The target is a DUF222 domain-containing protein from Geodermatophilaceae.

Target sequence: MTTLPADLLPEIDRRITAAHSALGTARTGFTEYPTGEALTECETAEATLNELLELRFALTRGVGGAHSRALARARAA

Starting nanobody, numbered sequentially like the target: QVQLQESGGGLVQAGGSLRLSCKASGIISDDDMLTWYRQAPGKERELVALIIPGDLTATVDSVKGRFTISRDNVQNTVYLEMNNLKPEDTAVYYCNALIESTGRSYWGQGTQVTVSS

The predicted pose of the binder on its target:
């Protein structure tokens, strides 16, 4: 990916931010009501975030270390 | 819920072309992110191409200039046009849709593409 449309990474990053927020919401929900359904929401939200992070890394091939920082933030949450 | 079904795979000689289709059971909107991945035997799944709002697209370097992703929201279908196919393109190809309104992603079952030398 030597040339990307100027708006592509900003749009991907918006979706990563939204997915990270959704994971936090799901984890709060599981903490308050630890049901099987709440656990599934956490797992789904985490999978979506990880898919987006892997996709971003593939698009940038690791340039700038964004993948590592995004993963660190996801794990800290 | 969205169900995705890939089709259009098959056996083709090197240098040939295929067009993959991925039909969705639910409505695909301009706001959704649509992606093609592939997985060769013994390898991890890898990104091939994506299309996001504004018809912004990208392809990985290994297929750049040969593969084109597009979509038809009337038909609820995403396509992967594959030209100048090489044996190293042999893989199962999967489509993925991330639905903006729910934040949920869905995967198809995959379609086999085999490129003979």
């Amino acid at each position: 990916m030597t040339t990307l449309p100027a708006d592509l990474l900003p749009e991907i990053d918006r979706r990563i931010t939204a997915a990270h927020s959704a994971l936090g919401t799901a984890r709060t929900g599981f903490t308050e009501y630890p049901t099987g359904e709440a656990l599934t929401e956490c797992e789904t939200a985490e999978a979506t975030l990880n898919e987006l992070l892997e996709l971003r890394f593939a698009l940038t091939r690791g340039v700038g270390g964004a993948h590592s920082r995004a993963l660190a933030r996801a794990r800290a949450a | 819920q969205v169900q995705l079904q890939e089709s259009g795979g098959g056996l083709v000689q090197a240098g040939g072309s295929l067009r993959l289709s991925c039909k969705a059971s639910g409505i695909i909107s301009d706001d959704d992110m649509l992606t093609w991945y592939r997985q060769a035997p013994g390898k991890e799944r890898e990104l091939v191409a994506l299309i996001i709002p504004g018809d912004l697209t990208a392809t990985v370097d290994s297929v750049k200039g040969r593969f084109t992703i597009s979509r038809d929201n009337v038909q609820n279908t995403v396509y992967l046009e594959m030209n100048n196919l090489k044996p190293e393109d042999t893989a199962v190809y999967y489509c993925n849709a991330l639905i903006e309104s729910t934040g949920r992603s869905y995967w198809g079952q995959g379609t086999q593409v085999t490129v003979s030398s």

Every structure and binding outcome described here is a computed prediction, and none has been measured.

## Asn96 to Asp

The binder's Asn96, in CDR3, only grazes the target's Glu51. What happens when N96D turns its amide into an acid?

The mutation is predicted to be severely deleterious, and the variant cannot be placed on the target with confidence. A negative charge near Glu51 may be repelled, though without a reliable pose this remains a guess. The starting design stays as the parent sequence.

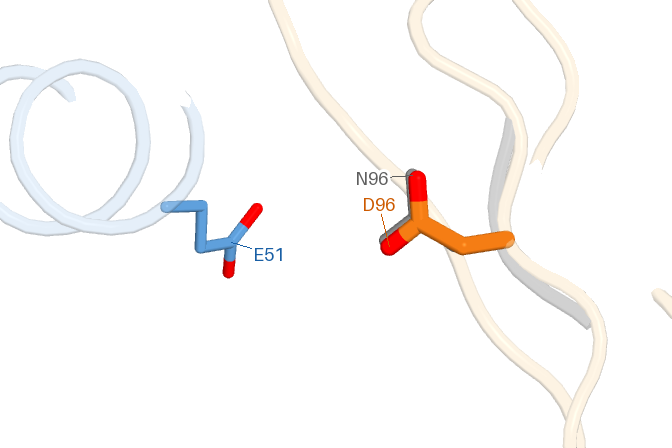
N96D is laid onto the earlier pose near target Glu51, with the old side chain in gray, the new one in orange and target residues in blue. Dashes in these pictures mark polar contacts in a single prediction; the discussion ignores those that don't recur across predictions.

## Arg104 to Lys

Further along CDR3, Arg104 forms a salt bridge with the target's Glu41. How does R104K compare?

It is predicted to be neutral, and is not carried forward. Lys104 makes the same salt bridge, which suggests that either positive side chain can serve at this stage.

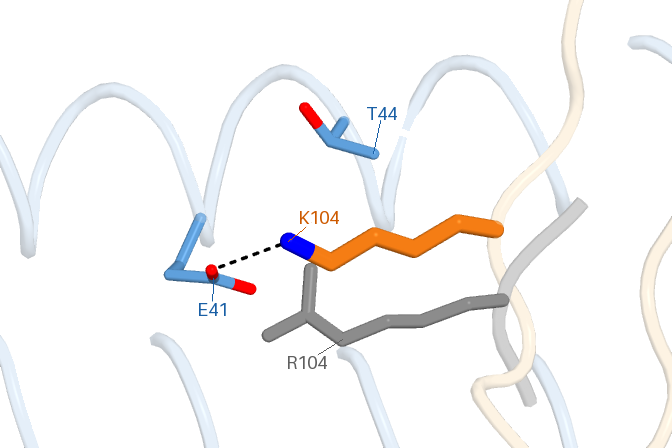
R104K is shown with target Glu41 and Thr44.

## Asp31 to Tyr

In CDR1, Asp31 makes a backbone hydrogen bond to the target's Arg15. What does an aromatic ring do here, in D31Y?

The variant is predicted to bind more weakly, so Asp31 stays. Tyr31 keeps the backbone bond and adds nothing, leaving the loss unexplained by direct contacts. A negative charge in the neighbourhood of Arg15 may help even without a salt bridge.

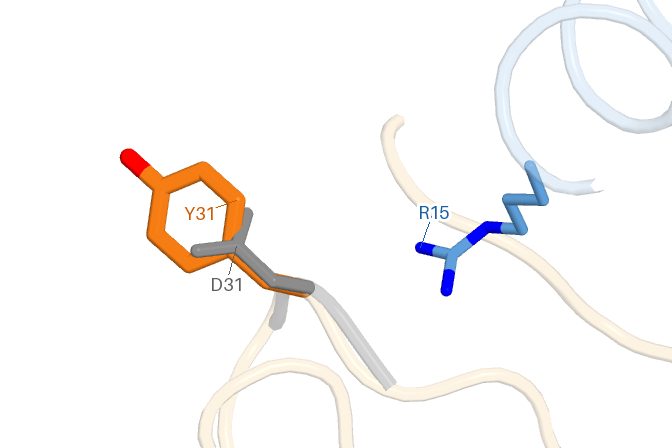
D31Y is shown with target Arg15, the old binder laid onto the new pose.

## Thr59 to Leu

Thr59 of CDR2 lightly brushes the target's Met1. What follows from making it more hydrophobic with T59L?

Predicted affinity is essentially unchanged, and the parent sequence is retained. Leu59 has no lasting contact with the target, so this position probably lies at the margin of the interface.

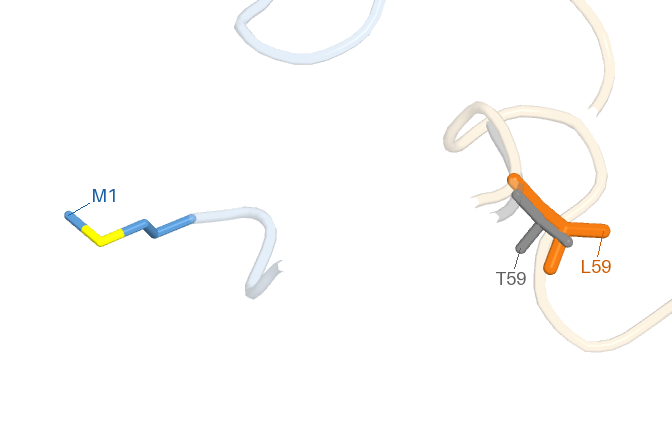
T59L is shown with target Met1.

## Leu56 to Ile

Leu56, also in CDR2, rests against the target's Asp7 and Leu8. L56I moves the side chain's branch one carbon closer to the backbone. What does that do to the complex?

The modelled interaction gets stronger, and this variant becomes the parent sequence. Ile56 lies against Pro5 and Asp7. The binder's Leu50 now reaches Leu8 and Leu55, and its Pro53 meets Glu11, although its Met33 leaves Leu52. The new shape seems to let CDR2 as a whole settle better on the target.

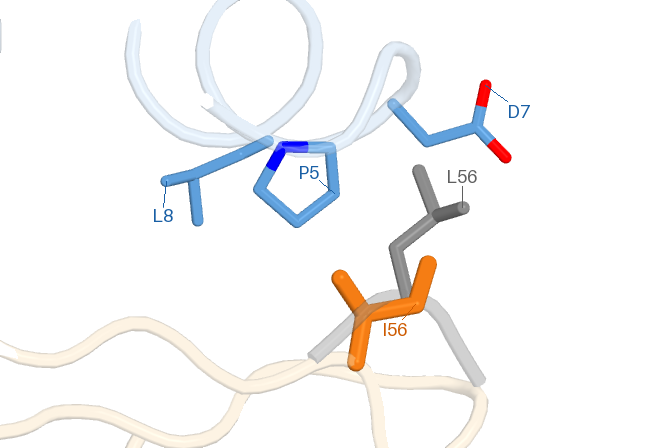
L56I is shown with target Pro5, Asp7 and Leu8.

## Ile56 to Thr

The binder's Ile56 now touches the target's Pro5 and Asp7. How does I56T fare, with the same branching and a hydroxyl group?

The mutation is predicted to be tolerated, with no clear gain, so Ile56 stays. Thr56 keeps both contacts and hydrogen-bonds to Asp7. Elsewhere the binder's Ile52 reaches Asp7, and its Asp61 gains a hydrogen bond to Thr2. New hydrogen bonds may only repay the cost of taking polar groups out of water, leaving the shared shape as what matters.

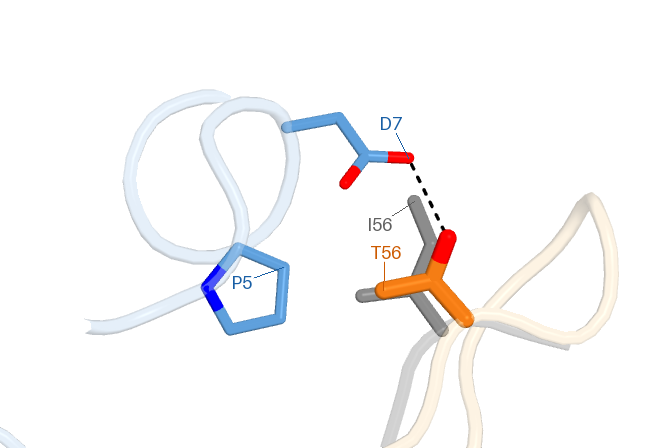
I56T is shown with target Pro5 and Asp7.

## Ile56 to Lys

I56K puts a positive charge where the binder's Ile56 meets the target's Pro5 and Asp7. Which way does the prediction move?

Predicted affinity decreases, and the mutation is dropped. Yet Lys56 keeps both contacts and forms a salt bridge with Asp7. The binder's Leu50 loses Leu55, while its Met33 and Arg104 gain packing. An exposed salt bridge is often worth little, and this one probably cannot make up for exchanging a compact side chain for a long, flexible one.

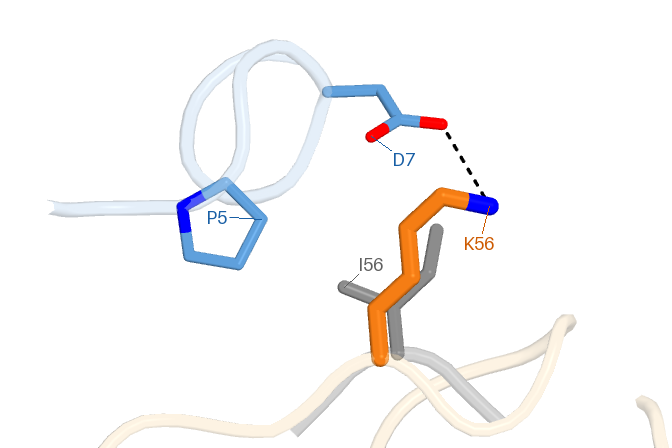
I56K is shown with target Pro5 and Asp7.

## Ser105 to Asp

Back in CDR3, Ser105 hydrogen-bonds to the target's Glu51. What is the effect of S105D?

It is predicted to be damaging, and Ser105 is kept. Asp105 bonds to Thr48 instead, through both backbone and side chain. Glu51 loses its hydrogen bond with the binder's Trp107 and pairs with the binder's Arg45, while Leu50 of CDR2 comes away from Leu55 and Leu59. As with N96D, an acid near Glu51 may be the cause.

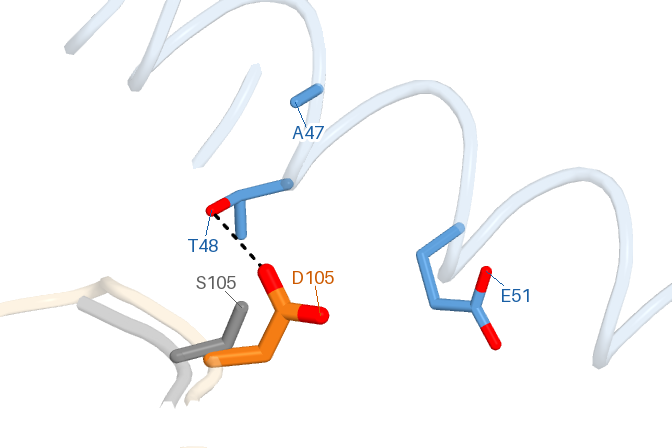
S105D is shown with target Ala47, Thr48 and Glu51.

## Ile56 to Glu

Consider again the binder's Ile56, against the target's Pro5 and Asp7. What does a negative charge bring, in I56E?

The modelled interaction gets weaker, leaving the parent sequence in place. Glu56 still touches Pro5, but its charge sits close to that of Asp7, and the binder's Leu50 again loses Leu55. Repulsion probably contributes. Since lysine also fares worse, however, a long, unbranched side chain may be a poor fit whatever its charge.

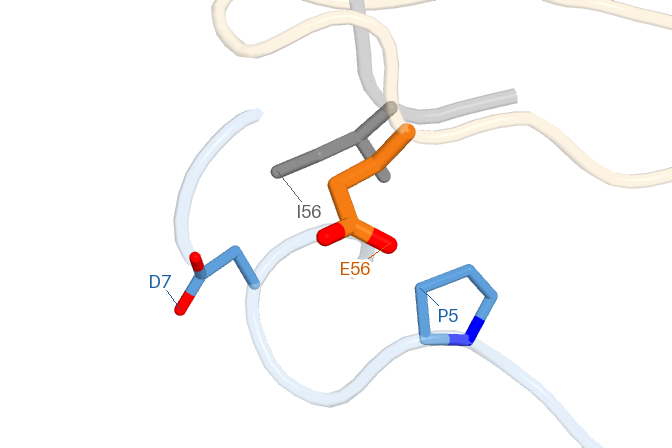
I56E is shown with target Pro5 and Asp7.

## Leu98 to Asn

Leu98 of CDR3 is in contact with the target's Arg15 and Leu52. L98N offers a polar side chain of similar size. How does the interface respond?

The variant is predicted to bind more tightly and takes over as the parent sequence. Asn98 hydrogen-bonds to Arg15 through both backbone and side chain, and the binder's Met33 gains packing on Ile12 and Leu55. The binder gives up the salt bridge from Glu100 to Arg15 and the hydrogen bond from Ser105 to Glu51. A neutral amide appears to suit the charged tip of Arg15 better than a hydrocarbon does.

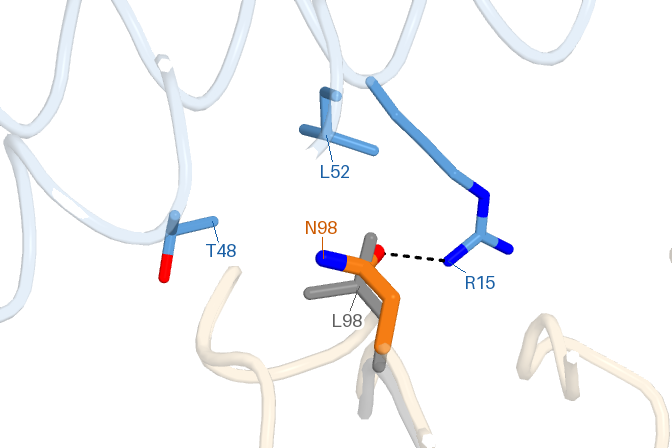
L98N is shown with target Arg15, Thr48 and Leu52.

## Gly103 to Ala

Gly103, in the same loop, hardly reaches the target's Thr48. What difference does the methyl group of G103A make?

The mutation is predicted to be beneficial and joins the parent sequence. Ala103 nestles against the target's Ala18. Its neighbour Arg104 gains hydrogen bonds to Thr44 and the backbone of Glu41, along with packing on Ala45, although the binder's Leu47 loses Ala58. The methyl probably fills a small gap, and replacing a flexible glycine may also steady the loop.

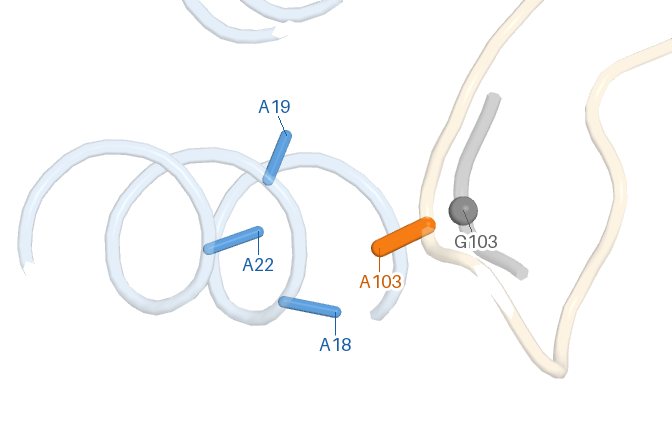
G103A is shown with target Ala18, Ala19 and Ala22.

## Ile52 to Gly

In CDR2, Ile52 lies against the target's Leu8 and Glu11. What happens when I52G removes its side chain?

Predicted affinity decreases sharply, and no reliable pose emerges. The variant is discarded. There are no new contacts to interpret, but glycine would be expected to leave a hole over Leu8 and loosen the loop.

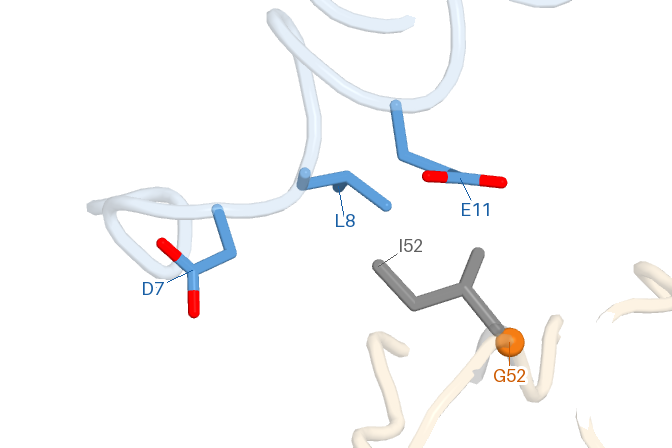
I52G is laid onto the earlier pose, with target Asp7, Leu8 and Glu11.

## Asn98 to Ile

The binder's Asn98 holds the target's Arg15 by backbone and side-chain hydrogen bonds. How does a branched hydrocarbon perform here, in N98I?

The variant is predicted to bind much more weakly, so Asn98 remains. Ile98 keeps the backbone bond and packs against Thr48 and Leu52, but cannot make the side-chain bond. Along the loop, Ala103 loses Ala18, and Arg104 loses its bond to the Glu41 backbone. The added packing seems a poor trade for the amide, and branching near the backbone may displace CDR3.

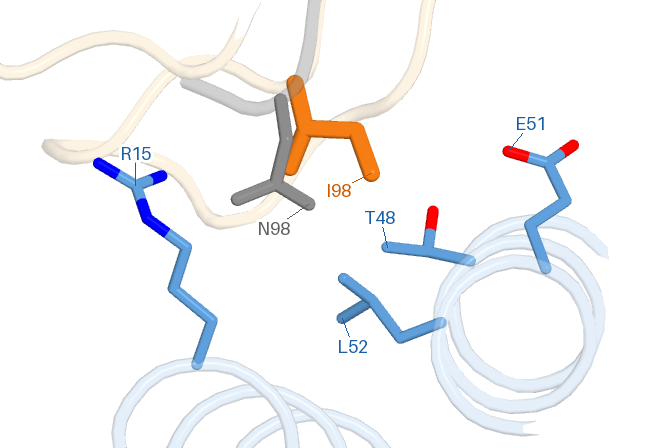
N98I is shown with target Arg15, Thr48, Glu51 and Leu52.

## Asn98 to Gly

N98G leaves only the backbone where the binder's Asn98 bonds to the target's Arg15. How does this compare with the parent sequence?

It is predicted to be deleterious, though less so than isoleucine, and is set aside. Gly98 keeps the backbone bond, but the binder's Arg104 loses its hydrogen bonds to Glu41 and Thr44 and its packing on Ala45. A salt bridge from the binder's Glu100 to Arg14 is among the gains that fail to compensate. Leucine, isoleucine and glycine all trail asparagine, which points to the amide itself as the useful feature.

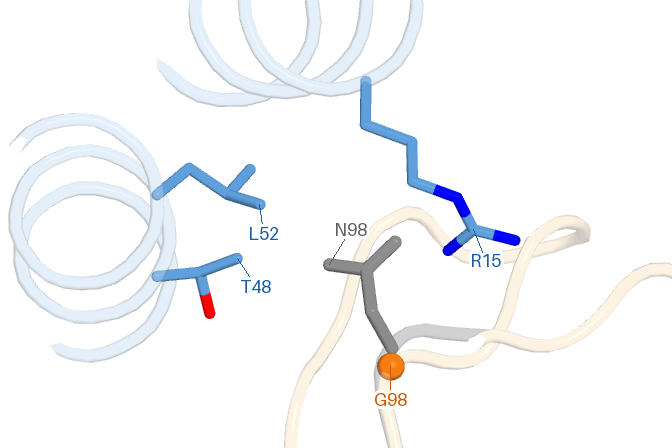
N98G is shown with target Arg15, Thr48 and Leu52.

## Ala103 to Pro

Ala103 of CDR3 sits against the target's Ala18. What comes of placing a ring there with A103P?

The modelled interaction gets weaker, and alanine is retained. Pro103 touches both Ala18 and Ala22, but the neighbouring Arg104 loses its hydrogen bonds to Thr44 and the Glu41 backbone. Those bonds are also absent with glycine at 103. Alanine may therefore offer the right degree of restraint, with glycine too loose and proline too restrictive.

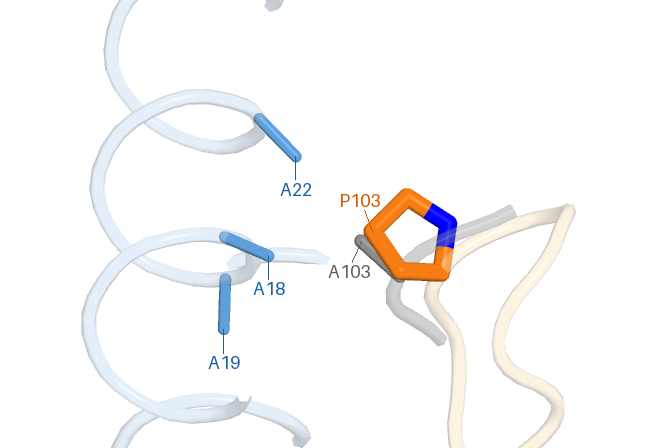
A103P is shown with target Ala18, Ala19 and Ala22.

## Ile52 to Tyr

I52Y enlarges the CDR2 residue that meets the target's Leu8 and Glu11. What does the extra bulk do?

The mutation is predicted to be highly damaging and is not kept. The binder shifts its pose, and Tyr52 ends up against the target's Leu55. The binder's Met33 loses Leu55, its Ile56 loses Asp7, and its Arg104 loses the bond to the Glu41 backbone. Taken with the glycine result, this suggests a snug site that needs filling but has no room for an aromatic ring.

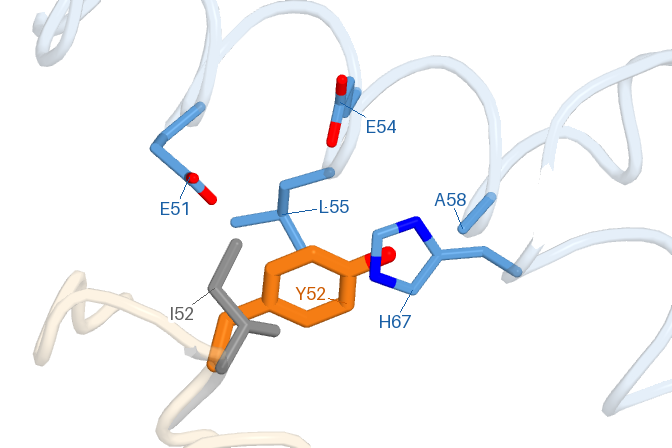
I52Y is shown with target Glu51, Glu54, Leu55, Ala58 and His67, the old binder laid onto the new pose.

## Leu50 to Trp

Nearby in CDR2, Leu50 contacts the target's Leu8. How does the larger hydrophobic surface of L50W fare?

Predicted affinity decreases, so Leu50 stays. Trp50 touches Pro5 as well as Leu8, but the pose moves. Although the binder's Tyr37 reaches Leu55, its Met33 comes off Ile12 and Leu55, and its Leu47 comes off Leu59. The indole ring probably acts as a wedge, gaining local contact at the expense of its neighbours.

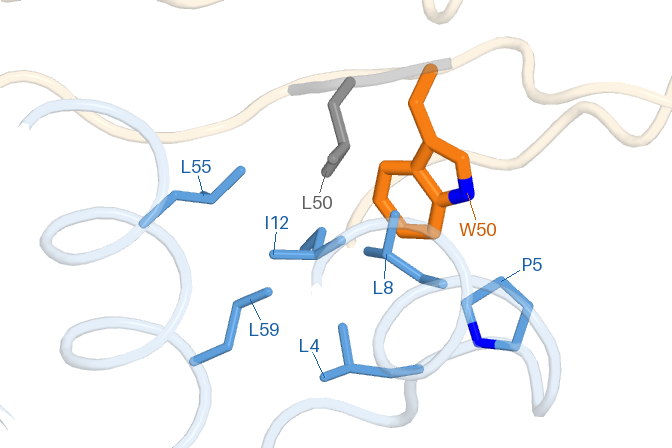
L50W is shown with target Leu4, Pro5, Leu8, Ile12, Leu55 and Leu59.

## Pro53 to Leu

Pro53 of CDR2 leans on the target's Glu11. What happens when P53L replaces its ring with an open chain?

The variant is predicted to bind far more weakly and is left behind. Leu53 still touches Glu11, but the surrounding contacts rearrange. The binder's Ile52 leaves Leu8 and meets Arg15, its Ile56 loses Asp7, and its Met33 loses Arg15. Proline's main contribution is likely to be a loop shape that presents the neighbouring side chains to the target.

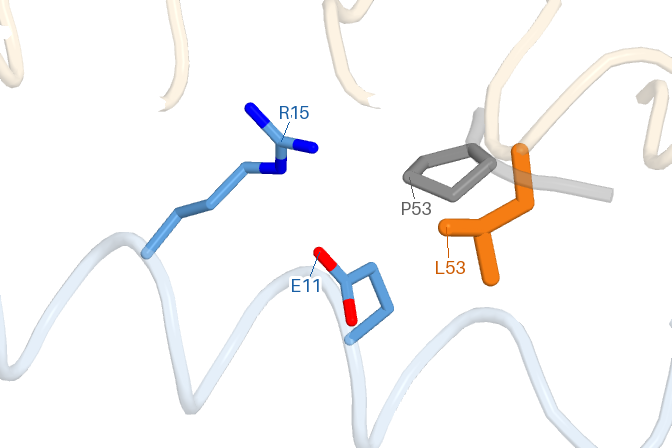
P53L is shown with target Glu11 and Arg15.

## Ile56 to Trp

The binder's Ile56 covers the target's Pro5 and Asp7. What does I56W make of this spot?

The mutation is predicted to be deleterious, and the parent sequence stands. Trp56 touches only Pro5, while the binder's Ile52 picks up Asp7. Isoleucine and threonine outperform leucine, lysine, glutamate and tryptophan here, which suggests a preference for a compact side chain that branches next to the backbone.

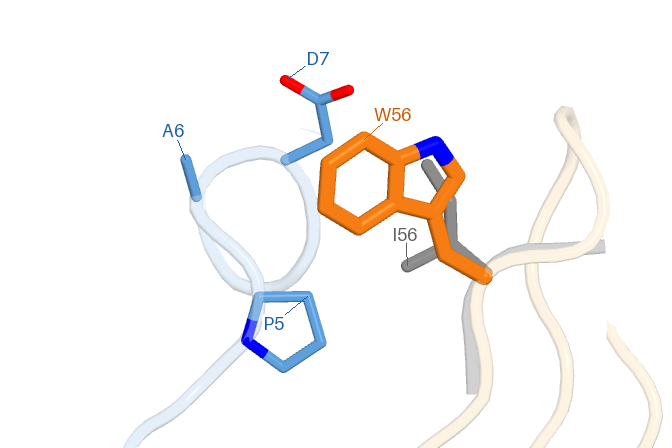
I56W is shown with target Pro5, Ala6 and Asp7.

## The final design and what the target favors

The best design overall carries L56I, L98N and G103A. It is predicted to bind much more tightly than the starting nanobody, and its interface is modelled with confidence.

Final sequence: QVQLQESGGGLVQAGGSLRLSCKASGIISDDDMLTWYRQAPGKERELVALIIPGDITATVDSVKGRFTISRDNVQNTVYLEMNNLKPEDTAVYYCNANIESTARSYWGQGTQVTVSS

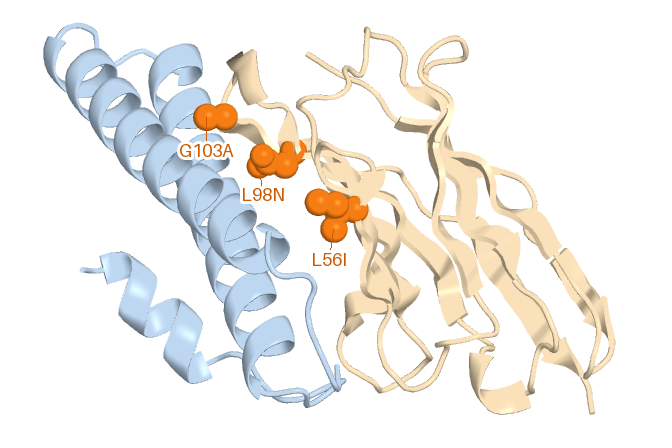
The whole final complex shows the target in pale blue and the binder in pale orange, with side chains that differ from the start as orange spheres.

In CDR2, the predictions favor a close fit from medium-sized side chains. Leu50 and Ile52 cover the target's Leu8, Pro53 meets Glu11 and probably shapes the loop, and isoleucine or threonine at 56 sits on Pro5 and Asp7.

In CDR3, they favor an amide at 98 to bond with the target's Arg15, and alanine at 103 against Ala18. A positive side chain at 104 pairs with Glu41, although lysine was compared with arginine only before arginine gained its further bonds. In CDR1, aspartate at 31 is preferred to tyrosine near Arg15.

The binder's Met33 and Leu47 add hydrophobic contact across Ile12, Leu55 and Leu59, its Asp61 holds Met1 and Thr2, and its Trp107 bonds to Glu51. These positions were never mutated, so their preferences remain open.

The predictions disfavor acids at binder positions 96 and 105 near the target's Glu51, long charged side chains at 56, and large aromatic rings at 50, 52 or 56. They also disfavor glycine at 52, 98 or 103, leucine or isoleucine at 98, proline at 103, and leucine in place of Pro53. Throughout, a new contact is worth having only if the rest of the interface still fits around it.